The target is a putative transcriptional regulator from Hyphomicrobiales. The site considered here spans helices, strands and loops, and mixes charged side chains with aromatic ones.

Target sequence: MMRATTMKMARAGLGWGVRELAERAGVTANTITRIENGADAKKSTMDAIQAALEQGAPDENGRWRFAEFISPDGVRIVEGGVAPPDE

Starting nanobody (VHH) sequence: EVQLVESGGGLVQPGGSLRLSCAASGFTISKNLMSWVRQAPGKGLEWIGRIYAHGGPSYNPSLKSLVTISRDNSKNTLYLQMNSLRAEDTATYYCATNVRSSPYSPRRVYWGQGTTVTVSS

Structure prediction before any mutation:
């Protein structure tokens, strides 16, 4: 589902550097860099990276943003939950 | 059912310290990114920091020296330690996560109800 190009698009859309994605996926930064430069990767590695991007994170303004991968070659950045209900 | 419940807020003097808790149910915090955010009266949300399953926490650079995020996986509880508190740290503090409520549900962002910290002399 996810490809190297959509992986790069997703992390850029989230505002993440290579090191941040690597940390969240439980892989090395070199692994991310190699994949983005066209190296093959195990399915388990790609699945971990995809899961991290799909979980997302809050941005600097507290809005939670995450990636949705759209078959076959698409990704969009989604914002879930703008503010706590009934503050 | 996914639920987050913050606690530990209250009145504290400037320069004081406080530890907030976020008890989670319906999912496992050790396998998910958890985050703290706050909202001062009349202000927008401000992200404090986050902690992920494999790594240590990361923080809003403006708050990094004041806060520490940790968790106790055996209690499924997230913590926020705050030190050297100032009046501007008065806010309602929330924890949040992005999880599925069931295997067949889309991911949703869940927030707790918040716990209020008042820093006043």
């Amino acid at each position: 589902m996810m490809r190297a190009t959509t992986m790069k698009m997703a992390r850029a859309g989230l505002g993440w550097g290579v090191r941040e994605l690597a940390e969240r996926a439980g892989v090395t930064a070199n692994t991310i860099t190699r994949i983005e430069n066209g190296a093959d990767a195990k399915k388990s590695t790609m699945d971990a990276i995809q899961a991290a991007l799909e979980q997302g994170a809050p941005d600097e303004n507290g809005r939670w943003r995450f990636a949705e991968f759209i078959s076959p070659d698409g990704v969009r950045i989604v914002e879930g939950g703008v503010a706590p209900p009934d503050e | 059912e996914v639920q987050l419940v913050e606690s530990g807020g209250g009145l504290v003097q400037p320069g004081g310290s406080l530890r907030l808790s976020c008890a989670a149910s319906g999912f496992t915090i050790s396998k998910n990114l958890m985050s703290w955010v706050r909202q001062a009266p009349g202000k927008g949300l401000e992200w404090i920091g986050r902690i992920y399953a494999h790594g240590g926490p990361s923080y809003n650079p403006s708050l990094k020296s004041l806060v520490t995020i940790s968790r106790d996986n055996s209690k499924n509880t997230l913590y926020l330690q705050m030190n050297s508190l100032r009046a501007e740290d008065t806010a309602t503090y929330y924890c949040a996560t992005n999880v599925r409520s069931s295997p067949y549900s889309p991911r949703r962002v869940y927030w707790g109800q918040g716990t209020t910290v008042t820093v006043s002399s």

All structures and outcomes below are computed predictions, untested by experiment. Each mutant was compared with the baseline, the best design up to that point. Substitutions were all in the binder, and numbering runs sequentially along each chain rather than by an antibody scheme.

## Serine 35 to arginine

With serine 35 changed to arginine in CDR1, the first binding loop, the target was predicted to be engaged less well than by the starting baseline. Neither design could be placed reliably on the target, so no contact explained the loss.

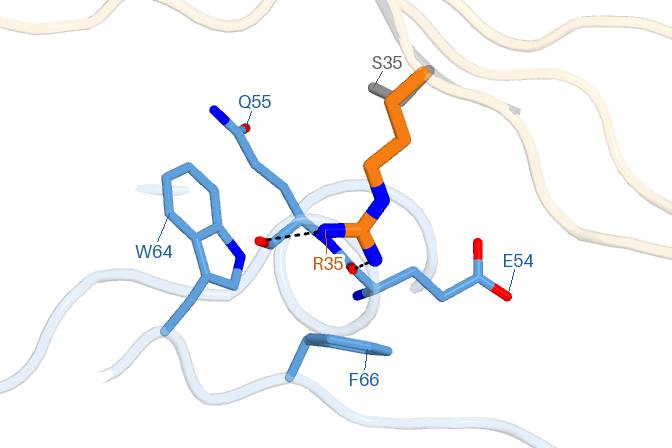
Serine 35 (gray) to arginine (orange), with the old binder overlaid on the new pose near target Glu54, Gln55, Trp64 and Phe66 (blue). Dashes in these pictures mark polar contacts in a single prediction; the text goes by what most predictions agree on, which may be fewer bonds.

## Asparagine 98 to tryptophan

Modelling suggested that asparagine 98 to tryptophan, in CDR3, left affinity lower than before. A small amide became a bulky ring, but the binding geometry remained uncertain.

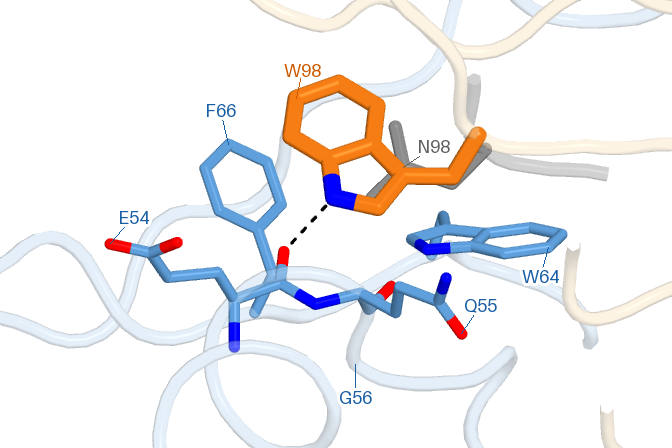
Asparagine 98 to tryptophan, near target Glu54, Gln55, Trp64 and Phe66.

## Threonine 97 to tryptophan

For threonine 97 to tryptophan, also in CDR3, the prediction was that binding deteriorated. Again, no dependable interface emerged to show why.

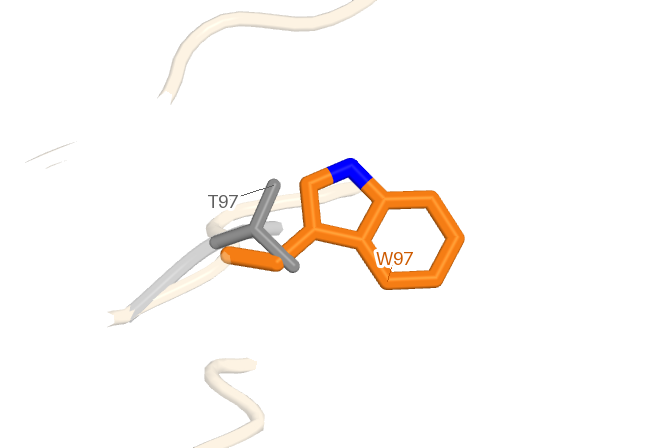
Threonine 97 to tryptophan, with the old binder overlaid on the new pose and no target residue nearby.

## Asparagine 98 to glutamate

The binder with asparagine 98 changed to glutamate was predicted to underperform the baseline. The added negative charge left its placement unresolved, and the starting design was retained.

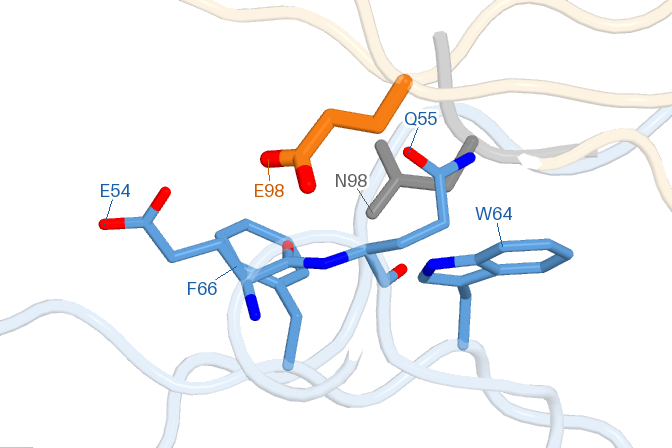
Asparagine 98 to glutamate, near target Glu54, Gln55, Trp64 and Phe66.

## Serine 35 to tyrosine

When serine 35 was changed to tyrosine, the computed interaction benefited greatly, and this mutant became the baseline. The binder now adopted a well-defined pose, with Tyr35 hydrogen-bonded to target Arg24 and resting against target Ala57, Pro58 and Trp64. Tyrosine probably suited this spot by offering both a ring for the nonpolar patch and a hydroxyl for the charged neighbor, a combination that serine and arginine lack.

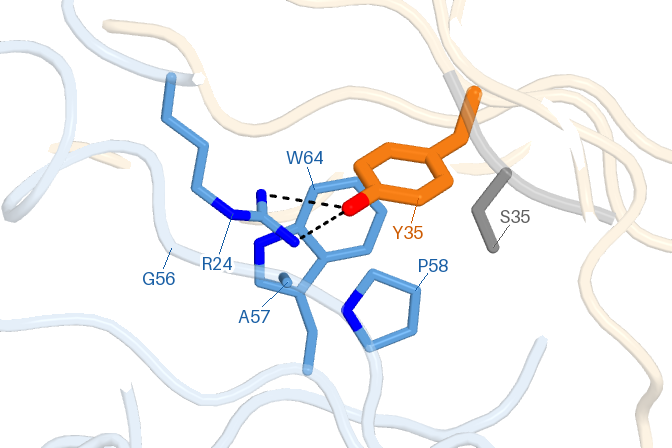
Serine 35 to tyrosine, near target Arg24, Ala57, Pro58 and Trp64.

## Leucine 33 to valine

With leucine 33 changed to valine in CDR1, predicted engagement was better, and the substitution joined Tyr35 in the baseline. Both side chains lay against target Gln55. Binder Leu45 lost contact with target Gly62, and binder Arg100 its salt bridge to target Glu54. The shorter valine may have fitted more comfortably, but the contacts did not explain the gain.

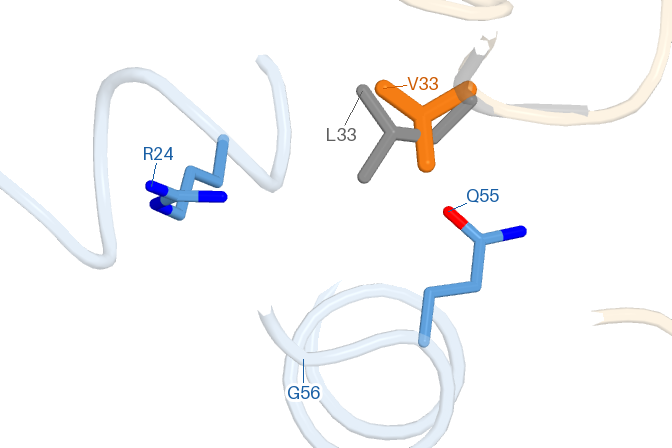
Leucine 33 to valine, near target Arg24, Gln55 and Gly56.

## Asparagine 32 to histidine

Asparagine 32 to histidine, in CDR1, lowered the modelled affinity. Either residue only grazed target Gln55, so the cost was probably indirect. Binder Tyr52 lost its hydrogen bond to target Glu23, while binder Val109 and Trp111 parted from target Gly81 and Gly62, respectively.

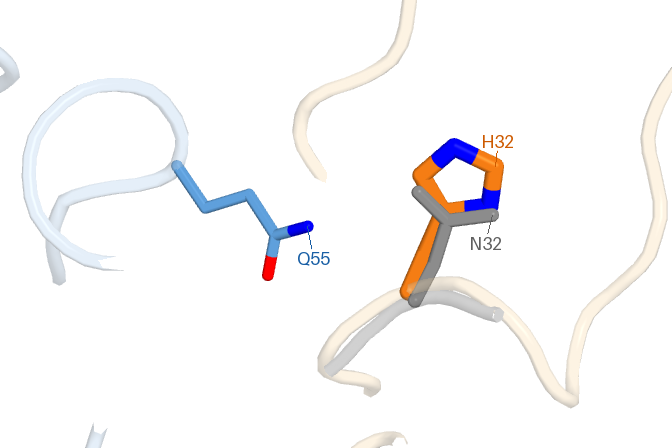
Asparagine 32 to histidine, near target Gln55.

## Tyrosine 52 to histidine

For tyrosine 52 to histidine, in CDR2, the computed result was weaker binding. Tyrosine had lain against target Glu23 and Arg24 and hydrogen-bonded to the glutamate. Histidine kept only the Arg24 contact, perhaps for lack of reach. Nearby, binder His54 lost its hydrogen bonds to the target backbone at Glu23 and Gly26.

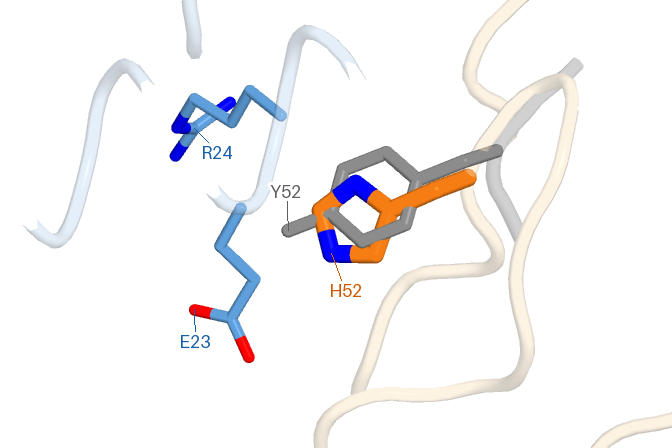
Tyrosine 52 to histidine, near target Glu23 and Arg24.

## Arginine 50 to tyrosine

The binder with arginine 50 changed to tyrosine in CDR2 was predicted to fall far short of the baseline. Locally the exchange looked attractive: a positive charge close to target Arg24 gave way to packing and a hydrogen bond with it. Yet despite further new contacts, binder His54 and Ser58 lost their hydrogen bonds to target Glu23, and binder Asn98 left target Phe66. These losses may have outweighed the gains.

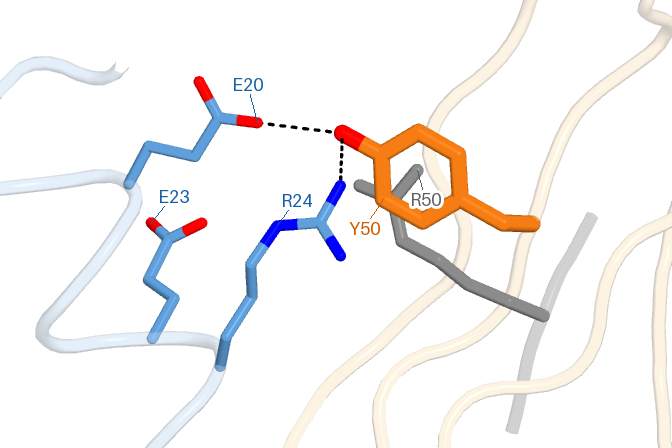
Arginine 50 to tyrosine, near target Glu20, Glu23 and Arg24.

## Serine 58 to threonine

When serine 58 in CDR2 was changed to threonine, the predicted interaction suffered. Both hydroxyls bonded to target Glu23, but binder Tyr52 no longer did. The extra methyl group may have disturbed the arrangement around this shared partner.

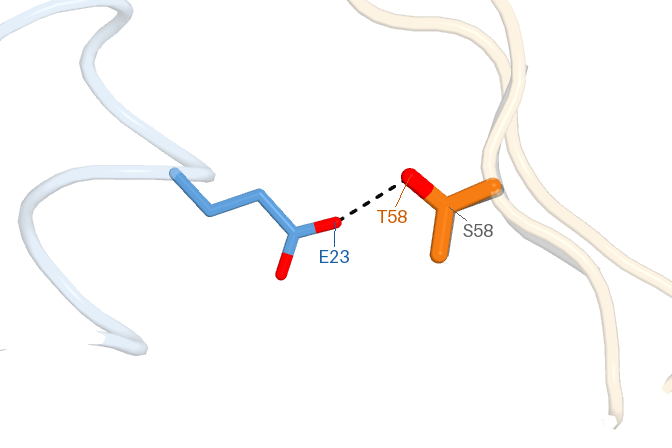
Serine 58 to threonine, near target Glu23.

## Asparagine 98 to aspartate

With asparagine 98 changed to aspartate, modelled engagement was far worse. Asparagine had hydrogen-bonded to the target backbone at Glu54 and Gln55 and nestled against target Trp64 and Phe66, whereas the mutant had no reliable placement. Aspartate is similar in size, but its charged side chain cannot donate hydrogen bonds and was probably ill suited to these aromatic surroundings.

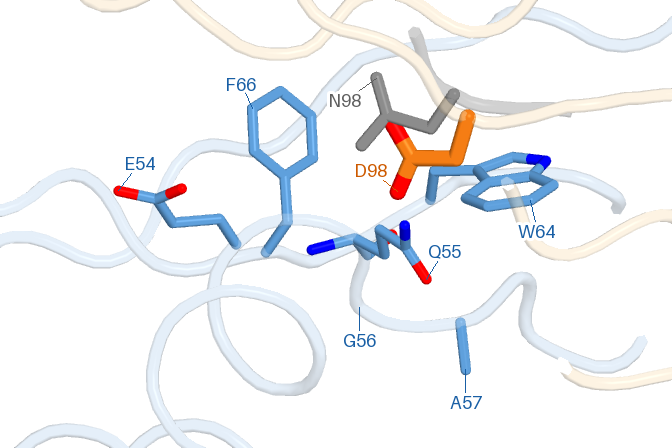
Asparagine 98 to aspartate, overlaid on the earlier pose near target Glu54, Gln55, Trp64 and Phe66.

## Tyrosine 35 to phenylalanine

Modelling suggested that tyrosine 35 to phenylalanine left affinity much lower. The ring still met target Pro58 and Trp64, but the hydrogen bond to target Arg24 vanished, as did those from binder Tyr52, His54 and Ser58 to target Glu23. Binder Arg100 regained its salt bridge without making up the loss. A single hydroxyl thus appeared to support a wider polar network.

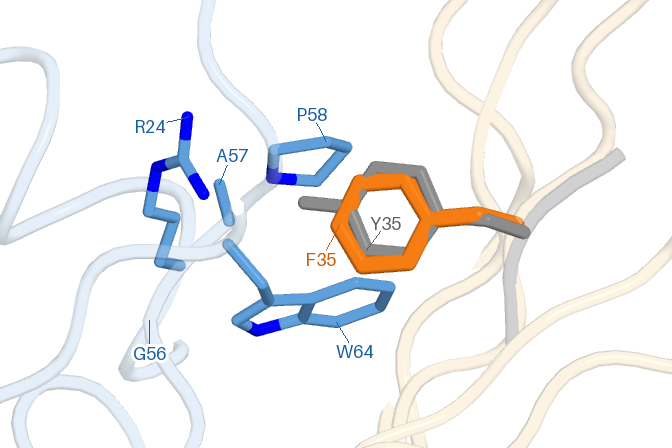
Tyrosine 35 to phenylalanine, near target Arg24, Ala57, Pro58 and Trp64.

## Tyrosine 35 to serine

For tyrosine 35 back to serine, the prediction was that binding deteriorated sharply. Serine still touched target Pro58 and Trp64 but made no bond to target Arg24, and binder Tyr52 and His54 lost their bonds to target Glu23. A hydroxyl on so short a side chain apparently could not reach the arginine.

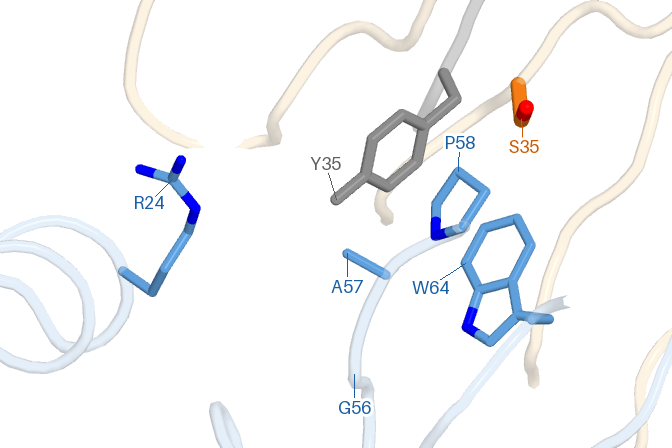
Tyrosine 35 to serine, near target Arg24, Pro58 and Trp64.

## Valine 33 to glutamine

The binder with valine 33 changed to glutamine was predicted to trail the baseline by a wide margin. It traded packing against target Gln55 for a hydrogen bond to target Arg24, while binder Tyr52 lost its bond to target Glu23. Nonpolar contact with Gln55, which leucine had also supplied, seemed more valuable than the new bond.

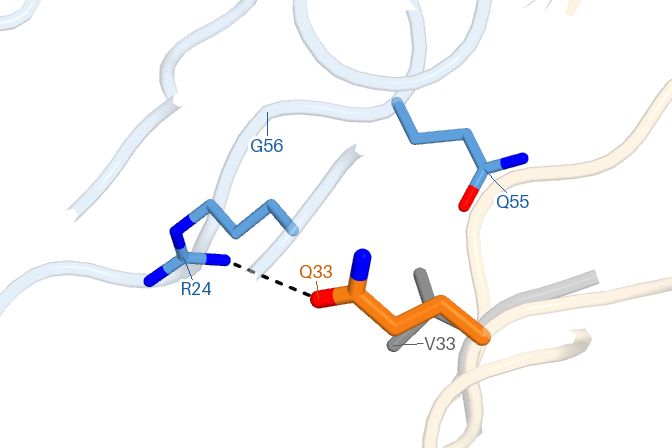
Valine 33 to glutamine, near target Arg24, Gln55 and Gly56.

## Tyrosine 52 to aspartate

When tyrosine 52 was changed to aspartate, the computed interaction suffered. The short, acidic side chain scarcely reached target Glu23 and Arg24, and binder His54 lost both bonds to the target backbone. Binder Arg50 gained a salt bridge to target Glu23, which apparently could not replace the tyrosine's packing and hydrogen bond.

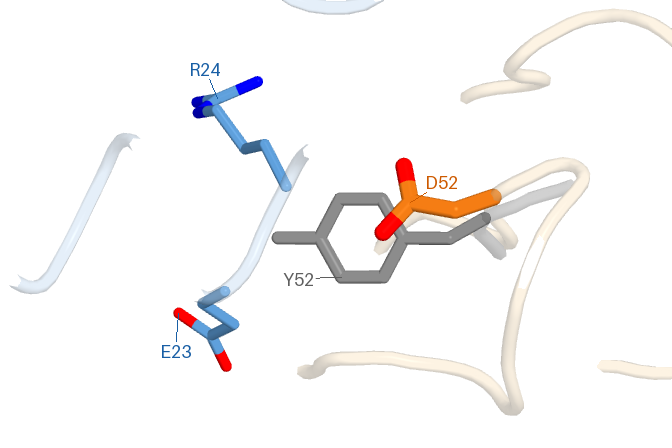
Tyrosine 52 to aspartate, near target Glu23 and Arg24.

## Glycine 56 to serine

With glycine 56 changed to serine in CDR2, the target was predicted to be engaged far better, and Ser56 joined Val33 and Tyr35 in the baseline. Neither glycine nor serine made a lasting target contact. However, Trp47 in the binder framework gained packing against target Pro58 and a hydrogen bond to the backbone of target Asp59. Serine is less flexible than glycine and may have steadied the loop, although the contacts could not establish this.

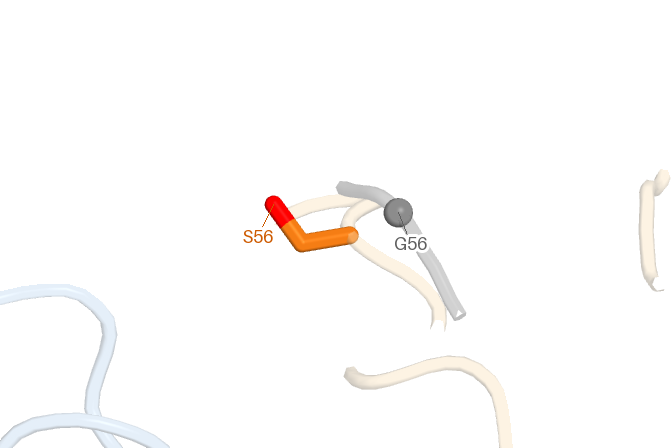
Glycine 56 to serine, with no target residue nearby.

## Tyrosine 35 to serine, with Ser56 present

In this background, tyrosine 35 to serine left the modelled affinity far lower. Serine kept contact with target Pro58 and Trp64 but lacked the bond to target Arg24, and binder Tyr52, Ser58 and Trp47 all lost hydrogen bonds. Neither Ser56 nor new contacts from binder Leu45 and Arg50 made the tyrosine dispensable.

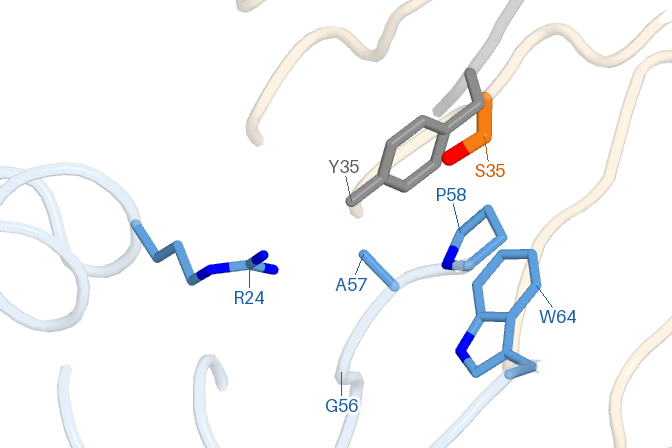
Tyrosine 35 to serine, near target Arg24, Pro58 and Trp64.

## Asparagine 98 to tyrosine

The binder with asparagine 98 changed to tyrosine was predicted to underperform the baseline severely. Asparagine had bonded to the backbone of target Gln55 beside target Trp64 and Phe66, but the mutant could not be positioned with confidence. Since aromatic and acidic replacements all fared worse, this position probably called for a small, neutral hydrogen-bond donor.

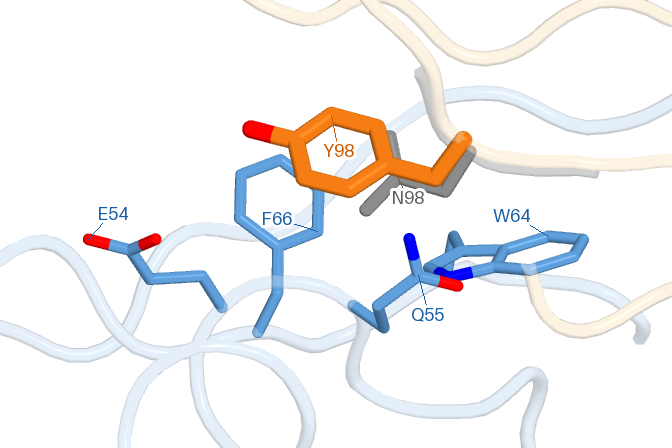
Asparagine 98 to tyrosine, near target Glu54, Gln55, Trp64 and Phe66.

## What the target wants from a binder

The best design carried leucine 33 to valine, serine 35 to tyrosine and glycine 56 to serine. It had a confidently modelled interface and far better predicted binding than the start.

Final sequence: EVQLVESGGGLVQPGGSLRLSCAASGFTISKNVMYWVRQAPGKGLEWIGRIYAHGSPSYNPSLKSLVTISRDNSKNTLYLQMNSLRAEDTATYYCATNVRSSPYSPRRVYWGQGTTVTVSS

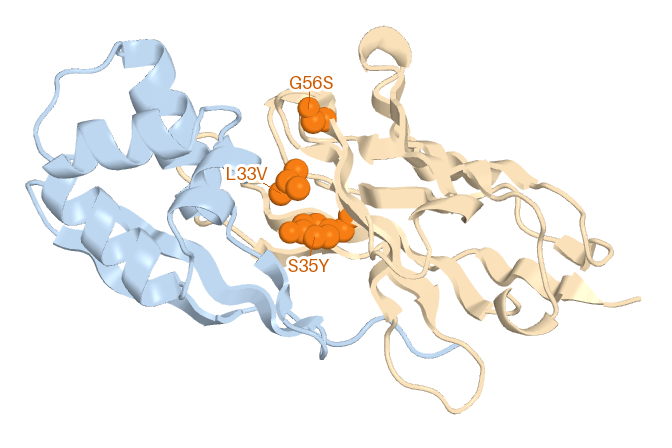
The final complex, with the target pale blue, the binder pale orange and the substituted side chains as orange spheres.

The predictions favored tyrosine at binder position 35, with its ring against target Pro58 and Trp64 and its hydroxyl bonded to target Arg24. They also favored a compact nonpolar residue at 33 against target Gln55, and asparagine at 98 beside target Trp64 and Phe66. In CDR2, the preferred arrangement had Tyr52, His54 and Ser58 hydrogen-bonded to target Glu23, with Arg50 retained and serine at 56. Binder Arg107 added a salt bridge to target Glu54, and framework residues Leu45, Trp47, Tyr94 and Trp111 broadened the interface, although these and His54 were never varied.

The predictions disfavored acidic or bulky aromatic residues at 98, glutamine at 33, and replacement of either Tyr35 or Tyr52. Substitutions that broke hydrogen bonds to target Glu23 consistently fared worse, even when they made appealing contacts of their own.